A phenylalanine, in a loop it shares with a glutamate and flanking prolines, is the most distinctive residue of this site on a DUF3298 domain-containing protein from Clostridium. The binder is an antibody Fv, and residues are numbered sequentially along each chain. All structures and effects on binding described here come from computation, not from experiment.

Target: MRQPHFKILFYKGNLLVLDLIGYYSKLNEDSVFQVRKTLIINLITGKLHEIKDLFTDGSKWNVSINKIISQMIKEDPQYEFIFPHSFKGIDKNQDFYIDNKNLYIYYHPGEIAPKAAGFVAFTIPFKTIEKVMNKDGELYKLLNS

Starting design: VH: EVQLLESGGDLIQPGGSLRLSCAASGVTLSRYAMSWVRQAPGKGLEWVSIIFPPGLIFYADSVKGRFTISRDNSKNTLYLQMHSLRAEDTAVYYCARVRMLKGMIVWGKGTTVTVSS VL: DIVMTQSPSFLSASVGDRVTITCRASQGIRSYLAWYQQKPGKAPKLLIQAASTLQSGVPSRFSGSGSGTEFTLTISSLQPEDFATYYCQQHVNHHLTFGQGTKVEIK

A model of the two together, with the target as the first chain:
């Protein structure tokens, strides 16, 4: 039986980004499925950051991200197996993680592509979305401290 | 100009094995989705298999477990490894470059596989 | 698999005729439908993508329409080079199924 575990995806100063990895199986099936949850943690306060914490309130940041991902699906051959109609946009609880350069938006097997494709991830450089980032926000300061 | 050229078709007995090749020119094959399509004598087109750039692969139910699609990036060549061949596998086999938003945009000329005792 | 059914399977027509070929999907495929032309002894050629968009170099007498489950290929004035077999194909998912074909022959 596989055990739940974690990985450190990024660590700098007081910012810790963890990948929590778990496993489950459905009734009457031999298959074991992997599930991920990423945590973006302020080590001083213990706060778990959400994707909105990167962005200025009212900035329409979700529209900007959706445009970038839609363009990647349409034009990048690496995503040819994803139809544009499968991507309905990111949601308020979108699975994501960060490092010092990029926002990573990811989906579980079967969410926007066949399960055989596994986890699907989009790498969005911060410099391509800096106009909507909240430079006065706690999370931005943690990244740049 | 993109060109695809299939080879390796032959006459073979039931239960035999055969590997088809599709040499590509004018395109880096590993950057694009590629498919095999077959056509039995006097019959219509039948999709066989597809491979995507990240290595994701799908097969028609009629060939799953018997056929393997693959590619060799150093030779810019797509393969179809066929095992446990049956009479109903007799067909002209085409390779094609796929754009999922468009369809099969480039086709090879085909190679003929005949499975007969 | 999504079953694609063409109608008619066989069509006899004269030069200058208007020809209509229908393709029906067993479930909704939005507009992810392609049409191909195949002449005897040759590989198929893509004519129409996304139900209605003509490929570069395809004569304007060809047109496609439809969405969901019902699709039509029309040749407005049949020319001698149009006698061929025509196939529809769905590309909504990873199993890229074809219709059985429609053979267009000279009357």
């Amino acid at each position: 039986m596989r055990q739940p575990h974690f990985k450190i995806l990024f660590y700098k100063g007081n910012l810790l980004v963890l990948d929590l990895i778990g496993y489950y199986s459905k009734l009457n099936e031999d298959s074991v499925f992997q599930v991920r949850k990423t945590l973006i943690i302020n080590l001083i306060t213990g706060k778990l950051h959400e994707i909105k914490d990167l962005f200025t309130d009212g900035s329409k940041w979700n529209v900007s991200i959706n445009k970038i991902i839609s363009q990647m699906i349409k034009e990048d051959p690496q995503y040819e197996f994803i139809f544009p109609h499968s991507f309905k946009g990111i949601d308020k609880n979108q699975d994501f993680y960060i490092d010092n350069k990029n926002l990573y938006i990811y989906y579980h097997p079967g969410e926007i592509a066949p399960k055989a494709a596994g986890f699907v991830a989009f790498t969005i450089p911060f410099k391509t979305i800096e106009k909507v980032m909240n430079k006065d926000g706690e999370l931005y300061k943690l990244l740049n401290s | 100009e993109v060109q695809l050229l299939e080879s390796g078709g032959d006459l073979i007995q039931p239960g035999g094995s055969l590997r088809l090749s599709c040499a590509a020119s004018g395109v880096t094959l590993s950057r694009y989705a590629m498919s095999w399509v077959r056509q039995a004598p006097g019959k219509g087109l039948e999709w066989v298999s597809i491979i995507f750039p990240p290595g994701l692969i799908f097969y028609a139910d009629s060939v799953k477990g018997r056929f393997t699609i693959s590619r060799d990036n150093s030779k810019n060549t797509l393969y179809l490894q066929m095992h446990s061949l049956r009479a109903e596998d007799t067909a002209v086999y085409y390779c094609a470059r796929v754009r999922m938003l468009k369809g099969m945009i480039v086709w090879g000329k085909g190679t003929t596989v005949t499975v007969s005792s | 698999d999504i079953v694609m059914t063409q109608s008619p399977s066989f069509l006899s027509a004269s030069v200058g005729d208007r020809v209509t070929i229908t393709c029906r999907a067993s479930q909704g495929i939005r507009s992810y439908l392609a049409w191909y032309q195949q002449k005897p002894g040759k590989a198929p050629k893509l004519l129409i993508q996304a139900a209605s968009t003509l490929q570069s170099g395809v004569p304007s007498r060809f047109s496609g329409s439809g969405s969901g489950t019902e699709f039509t290929l029309t040749i407005s004035s049949l020319q001698p080079e149009d006698f061929a077999t025509y196939y529809c194909q769905q590309h909504v998912n990873h199993h890229l199924t074809f219709g059985q074909g429609t053979k267009v022959e000279i009357k």

That phenylalanine, target F81, lies against heavy-chain F52, P54 and L56. Beside it, target E80 forms a salt bridge with heavy-chain R99. The site extends from target P77 to H85 and also takes in P114, A116 and A117. The starting design is the first running best.

## Variant 1

Heavy-chain P54G and L56V together are predicted to be strongly deleterious. Both original residues rest on target F81, and L56 also covers A116 and A117. The variant has no reliable pose, though shrinking both side chains plausibly strips away the aromatic ring's nonpolar cover.

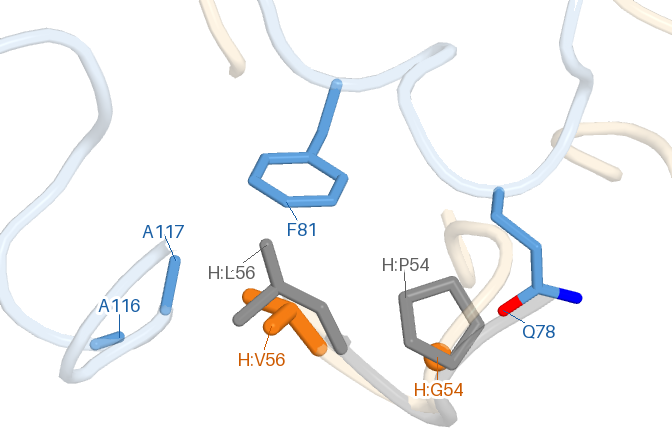
Heavy-chain L56V and P54G, laid onto the earlier pose near target F81, A116 and A117, with old side chains gray, new ones orange and target residues blue. In every panel, a dashed line is a polar contact in that particular model; the description keeps to bonds found in a majority of the models.

## Variant 2

With heavy-chain F52Y, L56F and L101G, predicted affinity is much lower. In the running best, F52 meets target E80 and F81, L56 meets F81 and the alanines, and L101 meets P84. Added bulk around F81 or lost packing at P84 could be responsible, but no dependable pose emerges to distinguish them.

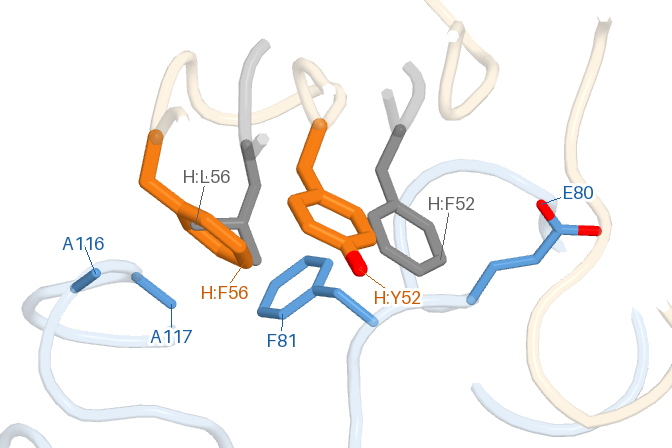
Heavy-chain L56F and F52Y beside target E80, F81, A116 and A117.

## Variant 3

Heavy-chain L56V, combined with light-chain Y32L and V92Q, is expected to give a weaker binder. The shorter valine keeps target A117 but loses F81 and A116. Light-chain L32 settles on target P84, which the tyrosine only grazed, and Q92 brushes it, while heavy-chain L101 leaves it. Lost reach at position 56 is a likely cost, though the mutations cannot be separated.

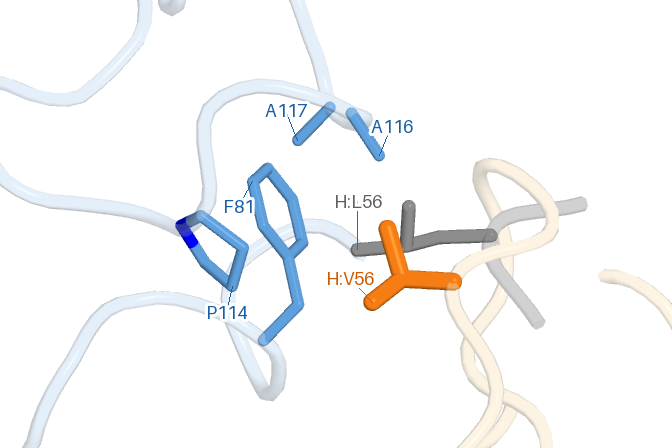
Heavy-chain L56V near target F81, P114, A116 and A117.

## Variant 4

Heavy-chain P53A is predicted to be beneficial and enters the running best. The proline lies against target Q78, whereas alanine only skims P77 and Q78, so packing here does not explain the gain.

Freeing the backbone from the proline ring may let the interface settle differently. In the new model, light-chain H94 hydrogen-bonds to the backbone of target F81, and heavy-chain M100 and light-chain Y32 both reach target F83.

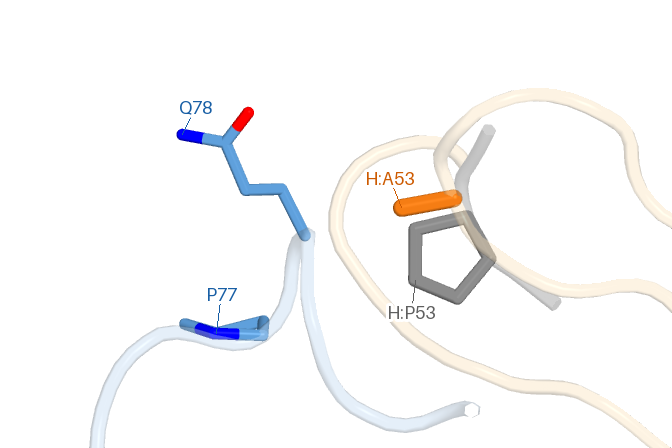
Heavy-chain P53A next to target P77 and Q78.

## Variant 5

The heavy-chain pair Y32K and A33L is predicted to weaken binding sharply, and the Fv cannot be placed with confidence. Y32 had covered target P77, a favorable pairing of aromatic and proline rings, while A33 scarcely touched E80. Lysine offers no such flat face, and leucine may crowd the space beside the glutamate.

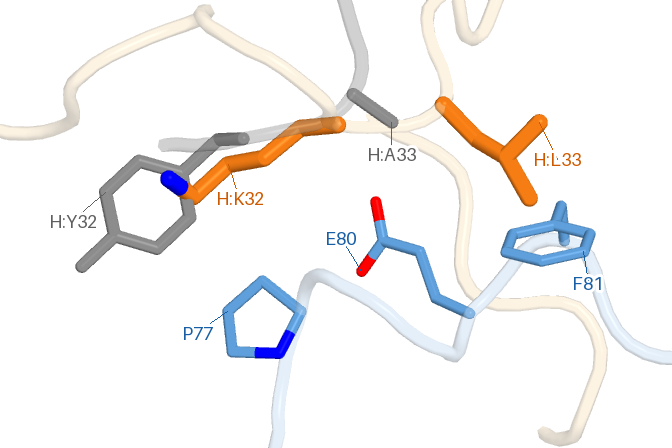
Heavy-chain A33L and Y32K near target P77, E80 and F81.

## Variant 6

Predicted affinity falls with light-chain R30G alone. The arginine lies against target H85, although close to the like charge of K88, and glycine makes no lasting contact. Target F83 also loses heavy-chain M100 and light-chain Y32, which moves to P84, but gains light-chain H94. The arginine's packing appears to be worth more than any repulsion it causes, though glycine may also loosen the loop.

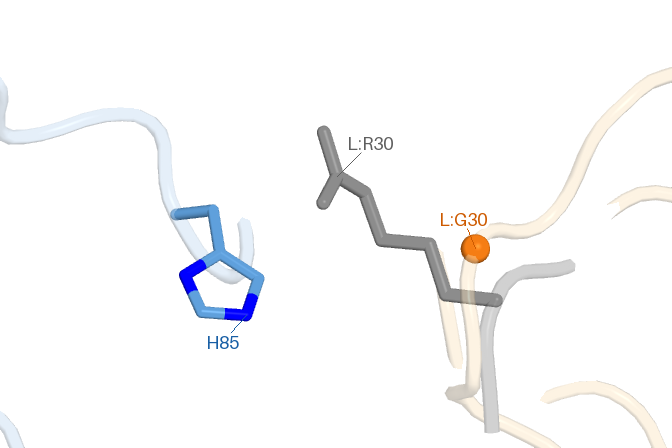
Light-chain R30G beside target H85.

## Variant 7

Light-chain V92L with H94N is predicted to be deleterious. Leucine reaches target P84, where valine only grazed F83. Asparagine, however, gives up the histidine's hydrogen bond to the F81 backbone and its packing against F81, and hardly reaches P114. These losses, along with thinner cover of F83, probably outweigh the new contact.

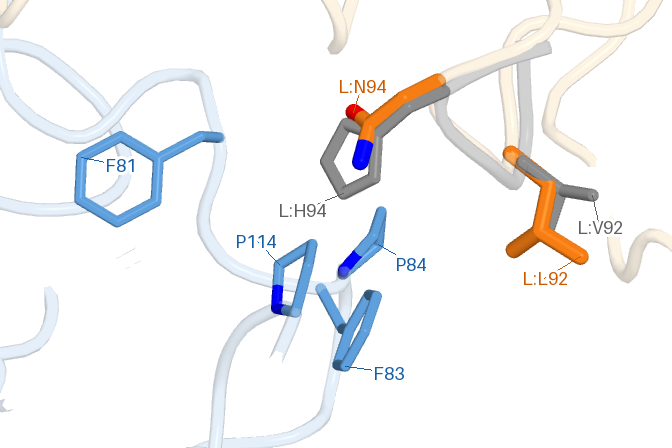
Light-chain H94N and V92L among target F81, F83, P84 and P114.

## Variant 8

The variant carrying heavy-chain F52Y and L56M and light-chain V92W is expected to be a weaker binder. Y52 keeps target E80 and F81, M56 adds P114 to the leucine's partners, and W92 reaches H85. Meanwhile, light-chain Y32 loses a hydrogen bond to H85, and the packing around F83 rearranges. The bulky tryptophan may displace its neighbor, but no single mutation is clearly responsible.

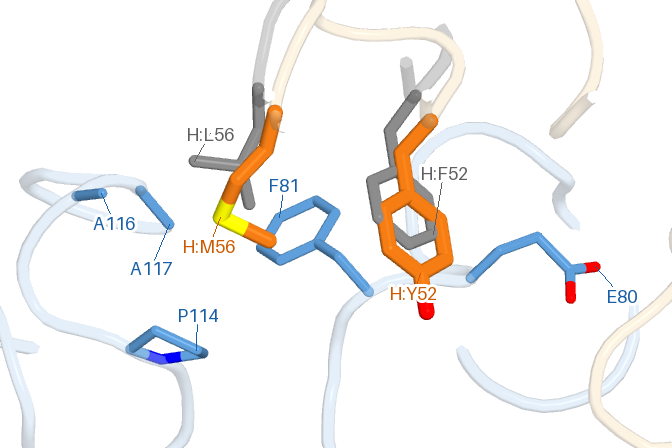
Heavy-chain L56M and F52Y with target E80, F81, P114, A116 and A117.

## Variant 9

Heavy-chain R31W and V98H plus light-chain H94F make predicted affinity far lower, with no trustworthy pose. R31 and V98 had only brushed target P77 and E80, respectively. Phenylalanine keeps a ring at position 94 but cannot supply the side-chain hydrogen bond to the F81 backbone. That fits the result with asparagine, although either heavy-chain mutation could contribute.

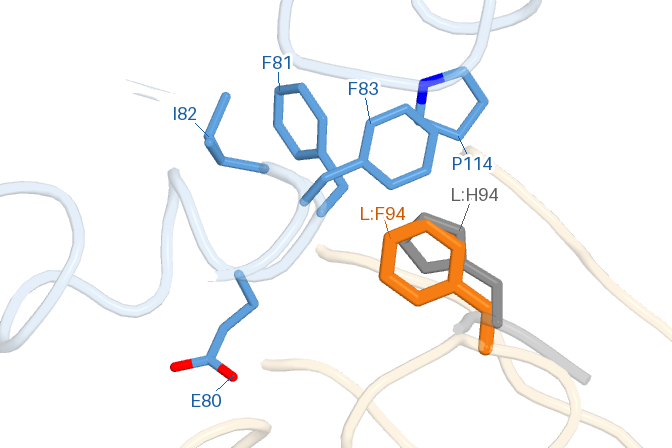
Light-chain H94F near target F81, F83 and P114.

## Variant 10

A much weaker binder is expected from heavy-chain F58L and M100D with light-chain R30K. The original residues cover target P114, E80 and F83, and H85, respectively. No pose is secure, but aspartate would bring a negative charge close to E80, making repulsion a reasonable suspect. Losing the aromatic ring over P114 may add to the cost.

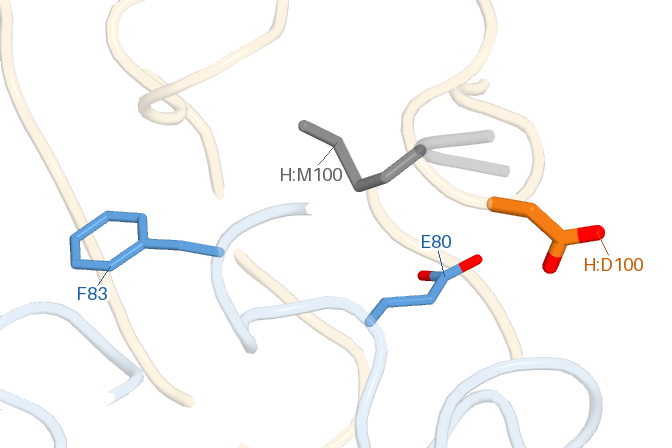
Heavy-chain M100D near target E80 and F83.

## Variant 11

Heavy-chain L29V and M100R with light-chain V92Y are predicted to strengthen binding, and all three are carried forward. Position 29 has no stable target contact before or after. R100 keeps the hydrogen bond from its own backbone to target E80, adds one to that residue's backbone, and trades packing on F83 for P84. A long, positive hydrogen-bond donor plausibly suits this acidic stretch.

Light-chain Y92 and Y32 also gather on target P84 as heavy-chain L101 leaves it. L92 reached that proline without a predicted gain, so the contact alone is no guarantee, and the credit belongs to the set.

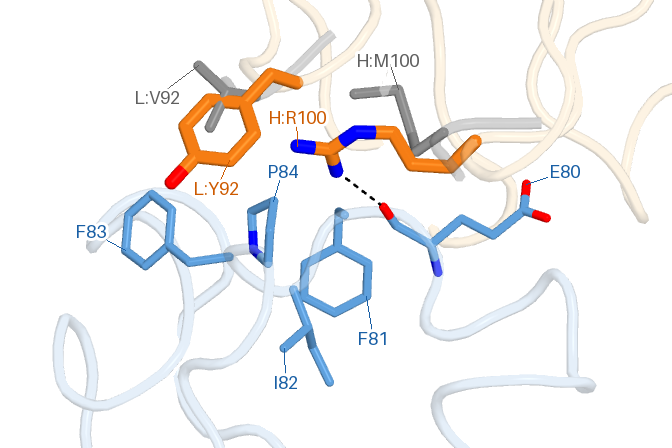
Heavy-chain M100R and light-chain V92Y along target E80, F81, I82, F83 and P84.

## Variant 12

Heavy-chain L56K and R100H are predicted to be severely deleterious, leaving no convincing pose. Lysine puts a charge where leucine met the nonpolar target residues F81, A116 and A117. Histidine, shorter and mostly neutral, is unlikely to reproduce the arginine's interactions with E80 and P84.

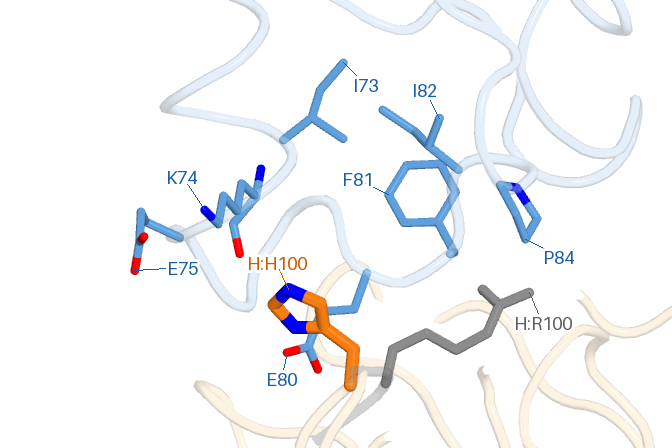
Heavy-chain R100H, laid onto the earlier pose near target E80, F81, I82 and P84.

## Variant 13

Predicted affinity drops steeply with heavy-chain F52S, L56S and R100H. The Fv adopts a different pose: S52 hydrogen-bonds to the backbone of target A117, S56 just skims A117, G118 and F119, and H100 leaves E80 for F81 and the alanines. Small polar serines probably cannot hold F81 as the hydrophobic pair did.

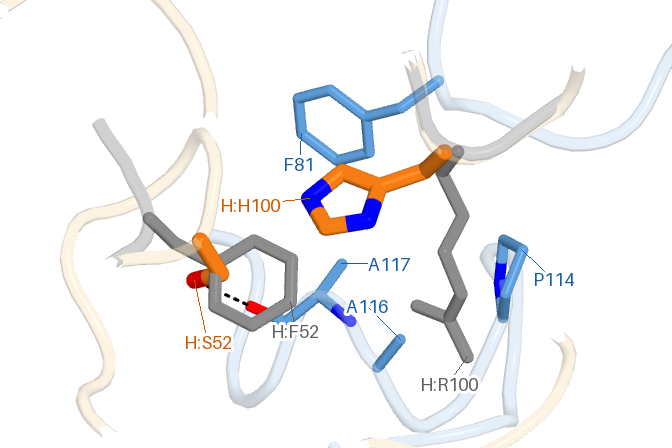
Heavy-chain R100H and F52S near target F81, P114, A116 and A117, with the old binder laid onto the new pose.

## Variant 14

Heavy-chain L101M with light-chain N93T is expected to yield a stronger binder, and both mutations are kept. L101, by now resting on target K74, gives way to a methionine with no persistent contact, and position 93 has none in either form. Heavy-chain P54 gains target Q78, but the contacts do not otherwise explain the improvement.

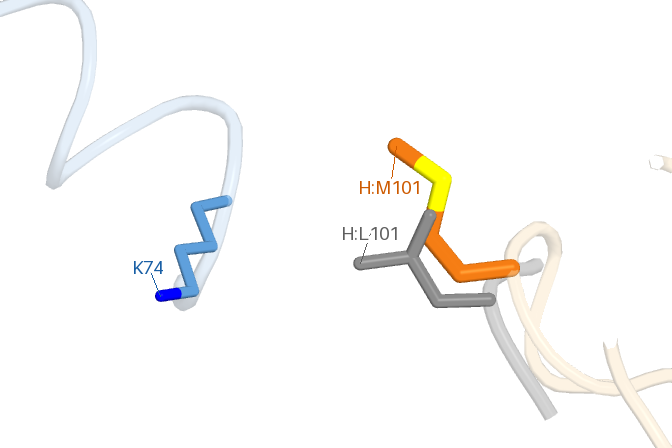
Heavy-chain L101M near target K74.

## What the target wants

Variant 14 is the best overall, with a confidently modelled interface and much higher predicted affinity than the start. It carries heavy-chain L29V, P53A, M100R and L101M, and light-chain V92Y and N93T.

Final design: VH: EVQLLESGGDLIQPGGSLRLSCAASGVTVSRYAMSWVRQAPGKGLEWVSIIFAPGLIFYADSVKGRFTISRDNSKNTLYLQMHSLRAEDTAVYYCARVRRMKGMIVWGKGTTVTVSS VL: DIVMTQSPSFLSASVGDRVTITCRASQGIRSYLAWYQQKPGKAPKLLIQAASTLQSGVPSRFSGSGSGTEFTLTISSLQPEDFATYYCQQHYTHHLTFGQGTKVEIK

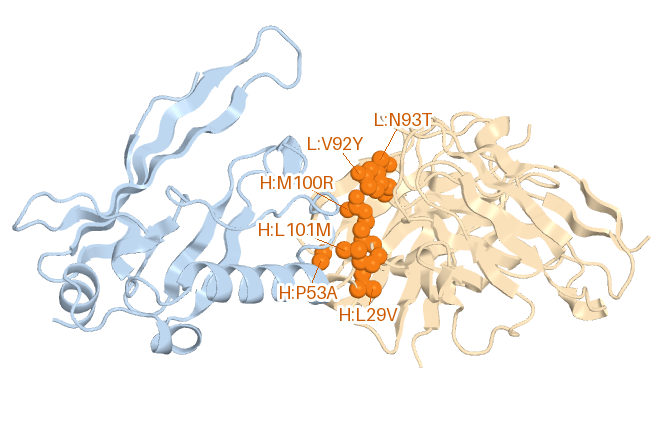
The final complex, with the target pale blue, the binder pale orange and side chains that differ from the start as orange spheres.

The predictions favor nonpolar cover for target F81 from heavy-chain F52, P54 and L56, with light-chain H94 bonding to its backbone. Around target E80 they favor arginines: heavy-chain R99 for the salt bridge, and R100 for hydrogen bonds to the E80 and I82 backbone. Aromatic rings serve the target's prolines, with heavy-chain Y32 on P77, heavy-chain F58 on P114, and light-chain Y32 and Y92 on P84.

Single mutations support alanine over proline at heavy-chain 53, and arginine over glycine at light-chain 30, against target H85. The other preferences are less certain, resting on modelled contacts and combined mutations. They argue against small or charged replacements around target F81, an acid beside E80, and any loss of the light-chain H94 hydrogen bond.